# Shaping a nanobody for a VanZ-like protein

The target is a VanZ-like domain-containing protein from Ignavibacteria.

Target sequence: MQLNLSLTRLFNLLNKKPFLYVHLPLILYWSFLFIMTSIPVEKLPKFFSTQDKLEHLIAYFVLGILLKMSFTFQRKYTFAKTNSLMLSLIVIYFYAFLDEIHQLFIPGRYCDFFDWIFDIIGGTAGVFLIYYLLRMKQVDKILH

Starting nanobody, numbered sequentially rather than by an antibody scheme: EVQLVESGGGLVQAGGSLRLSCVASGISLSSLYLAWYRQPPGNERDWVATIAASDTDYADSVKGRFTVSRDNAKNTLYLQMNSLEPEDTATYYCWDAADEIWGQGTLVTVSS

All structures and binding effects here are computed, so treat them as plausible predictions rather than measurements.

## The CDR2 and CDR3 loops

Do Asp57→Thr in CDR2 and Ala98→Pro in CDR3 make a stronger binder than the starting nanobody, or a weaker one?

Result: A stronger one, by prediction. Asp57 has no stable partner, whereas the neutral Thr57 rests against target Asn15 and hydrogen bonds to target Arg75. Pro98 keeps alanine's contact with target Arg135, adds a backbone hydrogen bond to it and reaches target Leu134. Either mutation could drive the gain, and both enter the working design.

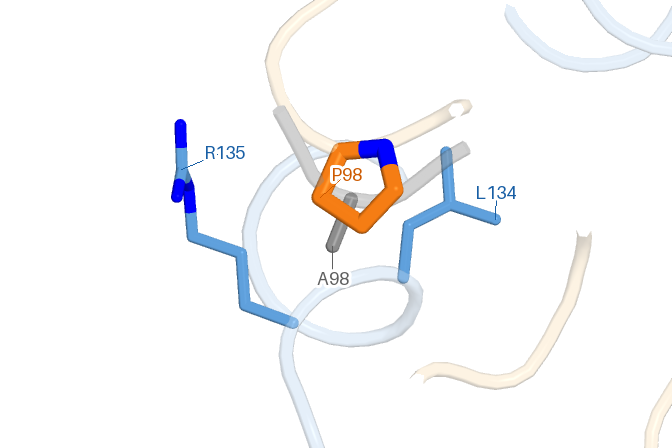
Ala98→Pro beside target Leu134 and Arg135, with the old side chain gray, the new one orange and target residues blue. Here and below, any dashes link polar atoms that lie close in one sampled model; some don't hold up in repeat predictions, and the text doesn't count them.

## CDR1 and CDR2 along the target's helices

After Leu32→Pro in CDR1 and Ala53→Gly in CDR2, how well does the nanobody bind?

Result: Less well than the working design, in the prediction. Pro32 still touches target Phe11, and both new residues form backbone hydrogen bonds to target Gln138, but Gly53 gives up alanine's contact with target Thr8. Losing that methyl group, or altering the loops' flexibility, may outweigh the new bonds.

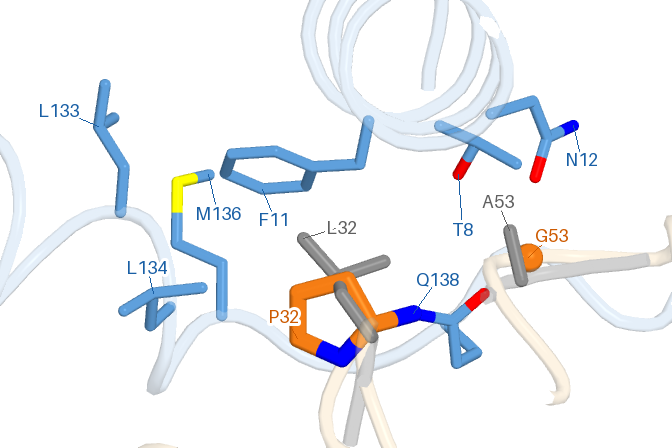
Leu32→Pro and Ala53→Gly near target Thr8, Phe11, Leu134 and Gln138.

Does binding rise with Ser28→Arg in CDR1 and Ala53→Leu?

Result: No, predicted binding falls sharply. In the working design, Ser28 only grazes target Lys137, while Ala53 sits against target Thr8. Leucine may be too bulky there, but this candidate cannot be placed reliably on the target, so no new contacts explain the loss.

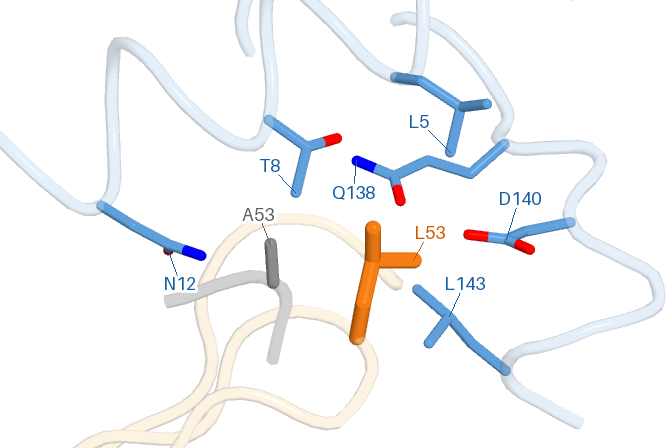
Ala53→Leu with target Thr8, Asn12 and Gln138.

Does Tyr33→Leu in CDR1 improve or worsen binding?

Result: It improves modelled binding. Tyrosine lies against target Thr72 and Phe73, while leucine keeps only Phe73. Meanwhile, binder Ala52 meets target Phe11, and the backbones of binder Thr50 and Ala53 gain hydrogen bonds to target Asn15 and Asn12, respectively. A smaller but still strongly hydrophobic side chain may let CDR2 settle closer. Leu33 joins the working design.

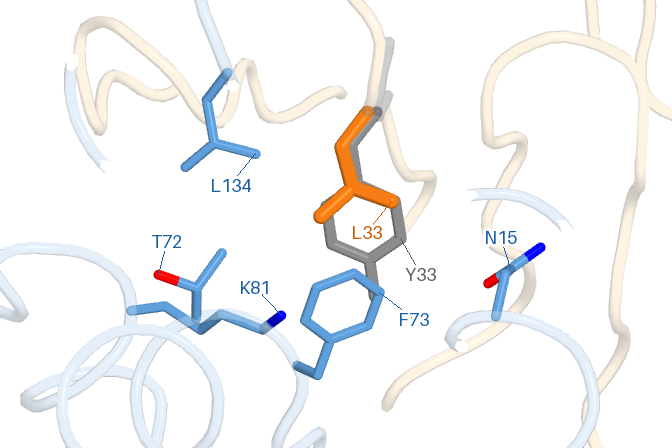
Tyr33→Leu beside target Asn15, Thr72 and Phe73.

Is the candidate with Ala52→Ile in CDR2 and Ala97→Val in CDR3 a stronger or a weaker binder?

Result: A weaker one, as computed. Position 52 keeps target Asn15 but trades target Phe11 for Asn12. Position 97 leaves target Leu134 and merely brushes Thr72, and binder Tyr37 loses its hydrogen bond to target Arg75. Larger, branched side chains seem to fit poorly at one or both sites.

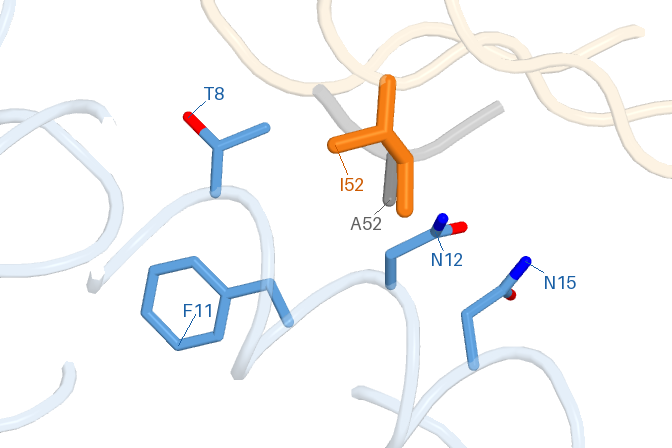
Ala52→Ile among target Thr8, Phe11, Asn12 and Asn15.

How well does the nanobody bind with Leu32→Pro and Leu33→Glu together?

Result: It is expected to bind far less well. The binder's Leu32 normally meets target Leu7, Phe11 and Gln138, and its Leu33 meets target Phe73. No dependable bound arrangement emerges for this candidate. Proline may distort CDR1, and glutamate's charge may suit the hydrophobic surface poorly.

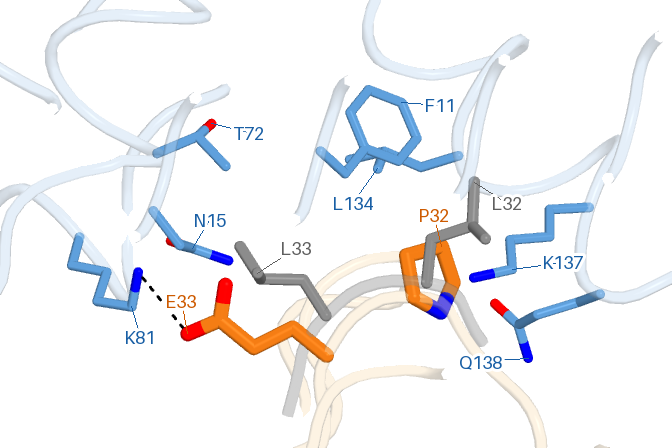
Leu32→Pro and Leu33→Glu with target Phe11, Thr72, Lys81 and Gln138.

Do the CDR1 mutations Ser30→Asn and Leu32→Ile raise binding?

Result: No, predicted binding stays about level. Asn30, like serine, hydrogen bonds to the backbone of target Gln138, and it also leans on target Lys137. Ile32 holds target Phe11 while exchanging Leu7 and Gln138 for Leu134. CDR2 loses backbone hydrogen bonds to target Asn12 and Asn15, so gains and losses may cancel. Neither mutation is kept.

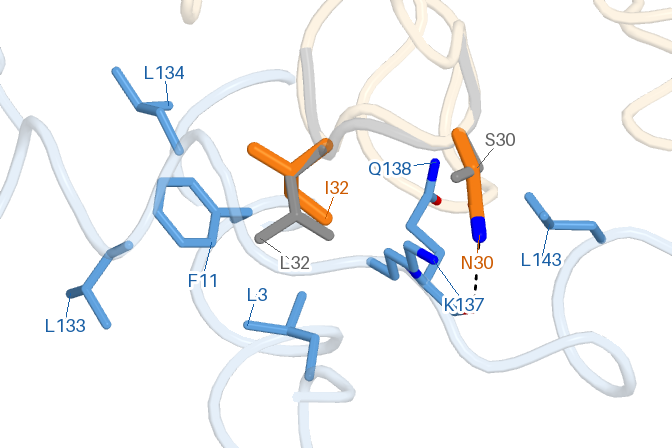
Ser30→Asn and Leu32→Ile near target Phe11, Leu134, Lys137 and Gln138.

## CDR3 beside target Arg135 and Lys81

Do Pro98→Ala and Asp99→Tyr in CDR3 help or hurt binding?

Result: They help, according to the prediction. The restored Ala98 makes the same contacts as proline with target Leu134 and Arg135, so the backbone hydrogen bond there does not require proline. Tyr99 replaces a salt bridge to target Arg135 with packing against it. An aromatic ring can lie favorably along arginine, which may explain the gain, though the mutations are not tested separately. Both are carried forward.

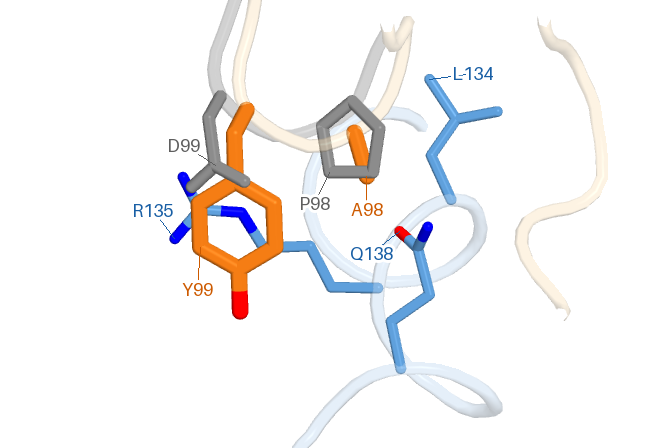
Pro98→Ala and Asp99→Tyr beside target Leu134, Arg135 and Gln138.

Which better describes the Trp95→Phe candidate, a stronger binder than the working design or a weaker one?

Result: Neither, as its computed binding is about equal. In this CDR3 position, either ring rests against target Lys81, but phenylalanine lacks the ring NH and loses the hydrogen bond to that residue's backbone. The packing may matter more than the bond. Trp95 stays.

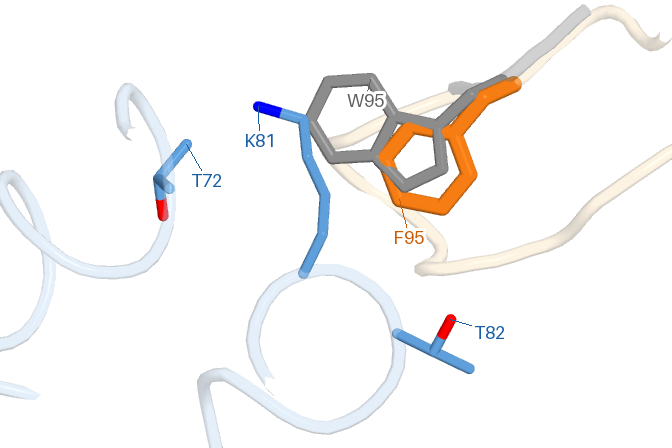
Trp95→Phe near target Thr72, Lys81 and Thr82.

## Across the three binding loops

After Leu33→Glu in CDR1 and Asp55→Pro in CDR2, how well does the nanobody bind?

Result: Much less well, the prediction suggests. Glu33 leaves target Phe73 for a salt bridge with target Lys81, and the nanobody shifts position. Asp55 hydrogen bonds to target Asn12 and Asn15 and touches Lys16, whereas proline, with no backbone NH or polar side chain, makes no lasting contact. Either mutation could do the damage, and the salt bridge does not compensate.

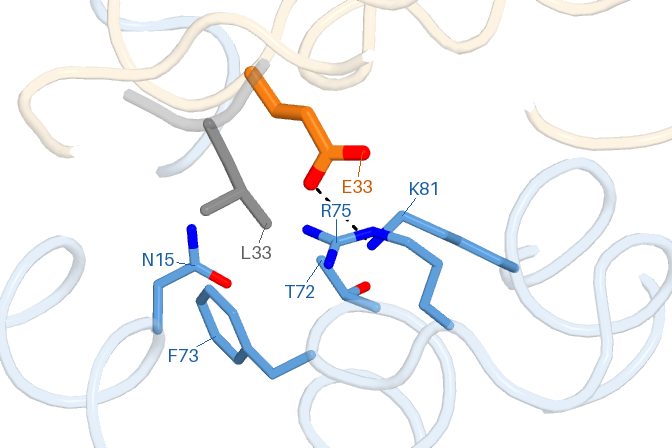
Leu33→Glu with target Phe73, Arg75 and Lys81.

Does binding increase with Ile51→Trp in CDR2 and Ala98→Val in CDR3?

Result: No, modelled binding drops. Ile51 hardly reaches target Asn15, while the larger tryptophan lies against target Gln138. Val98 still touches target Leu134 and Arg135 but loses the backbone hydrogen bond to the latter. Binder Ala53 and Asp55 also lose their bonds to target Asn12, which may cost more than binder Thr50 recovers by bonding to target Asn15.

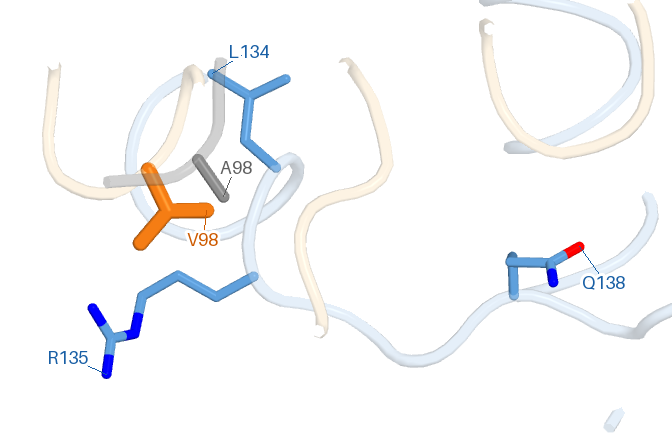
Ala98→Val beside target Leu134, Arg135 and Gln138.

Do Leu32→Ile and Leu33→Thr in CDR1 improve or worsen binding?

Result: They greatly worsen predicted binding. Position 32 loses target Leu7 and Phe11, position 33 moves from target Phe73 to Asn15, and the nanobody sits differently. Since Ile32 is tolerated alongside Asn30, suspicion falls on the small, polar Thr33, although this pair does not isolate it.

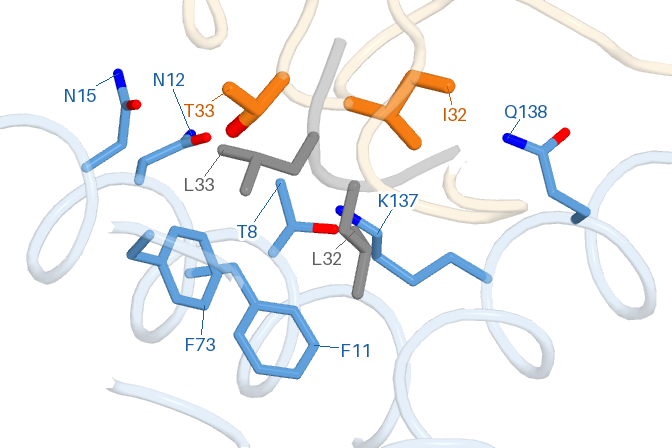
Leu32→Ile and Leu33→Thr near target Phe11, Asn15 and Phe73.

## Around target Gln138 and Asn12

Do Gly26→Lys and Ser31→His in CDR1 give a stronger or a weaker binder?

Result: A weaker one is predicted. Position 26 has no consistent target contact as either residue. Ser31 fits against target Gln138, whereas the bulkier histidine only skims it and its neighbors, and binder Ala53 loses its hydrogen bond to target Asn12. Poorer packing could be responsible, as could the loss of glycine's flexibility.

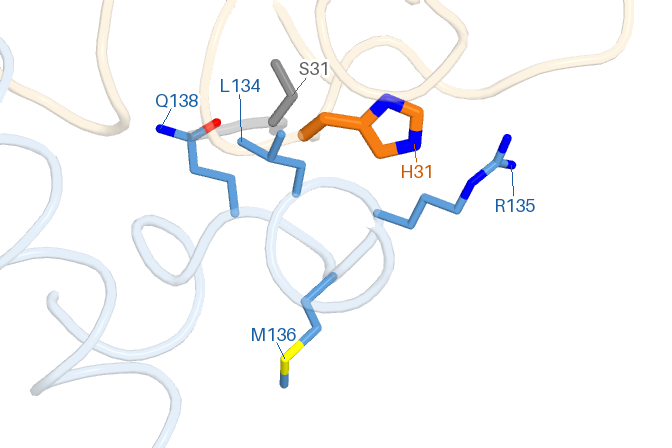
Ser31→His with target Leu134, Arg135, Met136 and Gln138.

With Ala52→His alone in CDR2, how well does the nanobody bind?

Result: Far less well, as modelled. Alanine nestles against target Phe11 and Asn15. Histidine keeps Phe11 and hydrogen bonds to target Thr8 and Asn12, but binder Ala53 and Ser54 lose their backbone bonds to Asn12, and Ala53 comes away from Thr8. The ring appears to make its own contacts by displacing the loop. With the earlier Ile52 candidate, this suggests there is little spare room here.

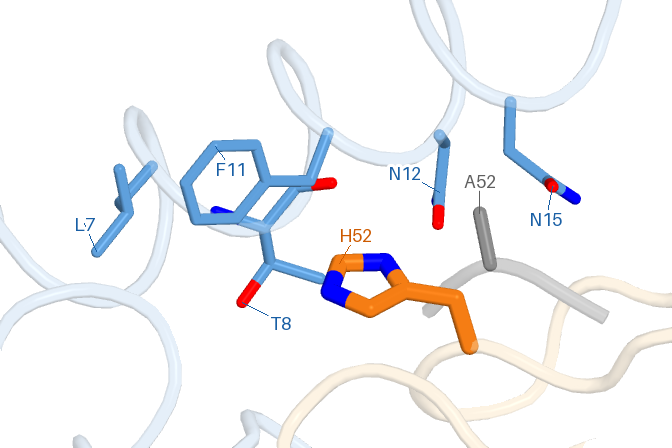
Ala52→His among target Thr8, Phe11, Asn12 and Asn15.

Does binding rise after Ser30→Gly in CDR1 and Ala53→Lys in CDR2?

Result: No, computed binding falls steeply. Gly30 turns a glancing contact into a backbone hydrogen bond with target Gln138, and Lys53 keeps target Thr8 while also reaching Gln138. However, binder Ala52 loses target Phe11, and binder Ser54 loses its hydrogen bonds to target Asn12. The long lysine may unseat CDR2, though the glycine could contribute.

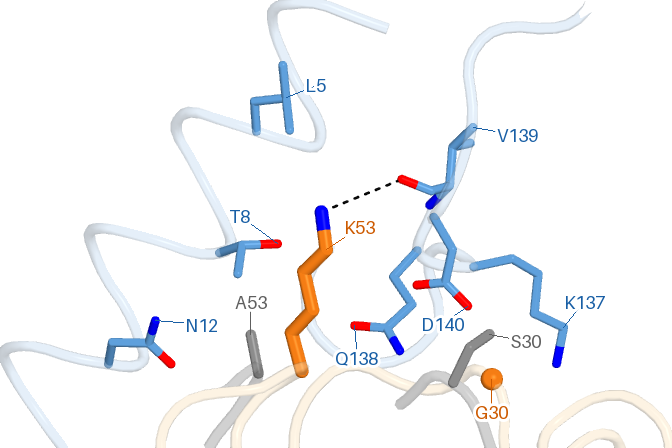
Ser30→Gly and Ala53→Lys near target Thr8, Asn12 and Gln138.

## The whole interface

The best design is the working design reached with Pro98→Ala and Asp99→Tyr. It differs from the start by Tyr33→Leu, Asp57→Thr and Asp99→Tyr, with position 98 back at alanine. It is predicted to bind far better than the starting nanobody, with moderate confidence in the modelled interface.

Final sequence: EVQLVESGGGLVQAGGSLRLSCVASGISLSSLLLAWYRQPPGNERDWVATIAASDTTYADSVKGRFTVSRDNAKNTLYLQMNSLEPEDTATYYCWDAAYEIWGQGTLVTVSS

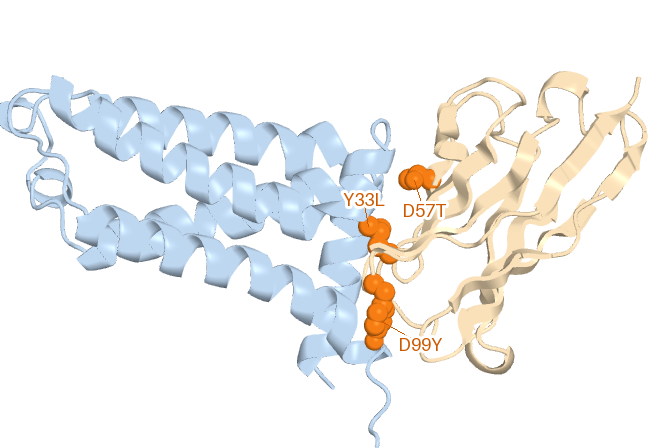
The final complex, with the target pale blue, the binder pale orange and side chains that differ from the start as orange spheres.

## What this target wants from a binder

The predictions favor a compact CDR2 against the target helix carrying Thr8, Phe11, Asn12 and Asn15. Alanines at binder positions 52 and 53 provide the close fit, while Ser54, Asp55 and Thr57 supply hydrogen bonds. In CDR1, they favor medium-sized hydrophobic side chains, with Leu32 on target Leu7 and Phe11, and Leu33 on target Phe73.

In CDR3, the favored pairing is a small Ala98 and an aromatic Tyr99 at target Arg135, while either tryptophan or phenylalanine serves at 95 against target Lys81. Binder Glu100 forms a salt bridge with target Lys68, and framework Tyr37, Arg45, Trp47 and Trp102 cover the target around Arg75, Thr78 and Thr82, although no candidate tests these binder positions.

The predictions argue against bulk at binder position 52. Less certainly, because the mutations come in pairs, they also disfavor glycine or long side chains at 53, glutamate or threonine at 33, and proline at 32 or 55. A new contact seems a poor trade when it pulls CDR2 away from target Phe11 and Asn12.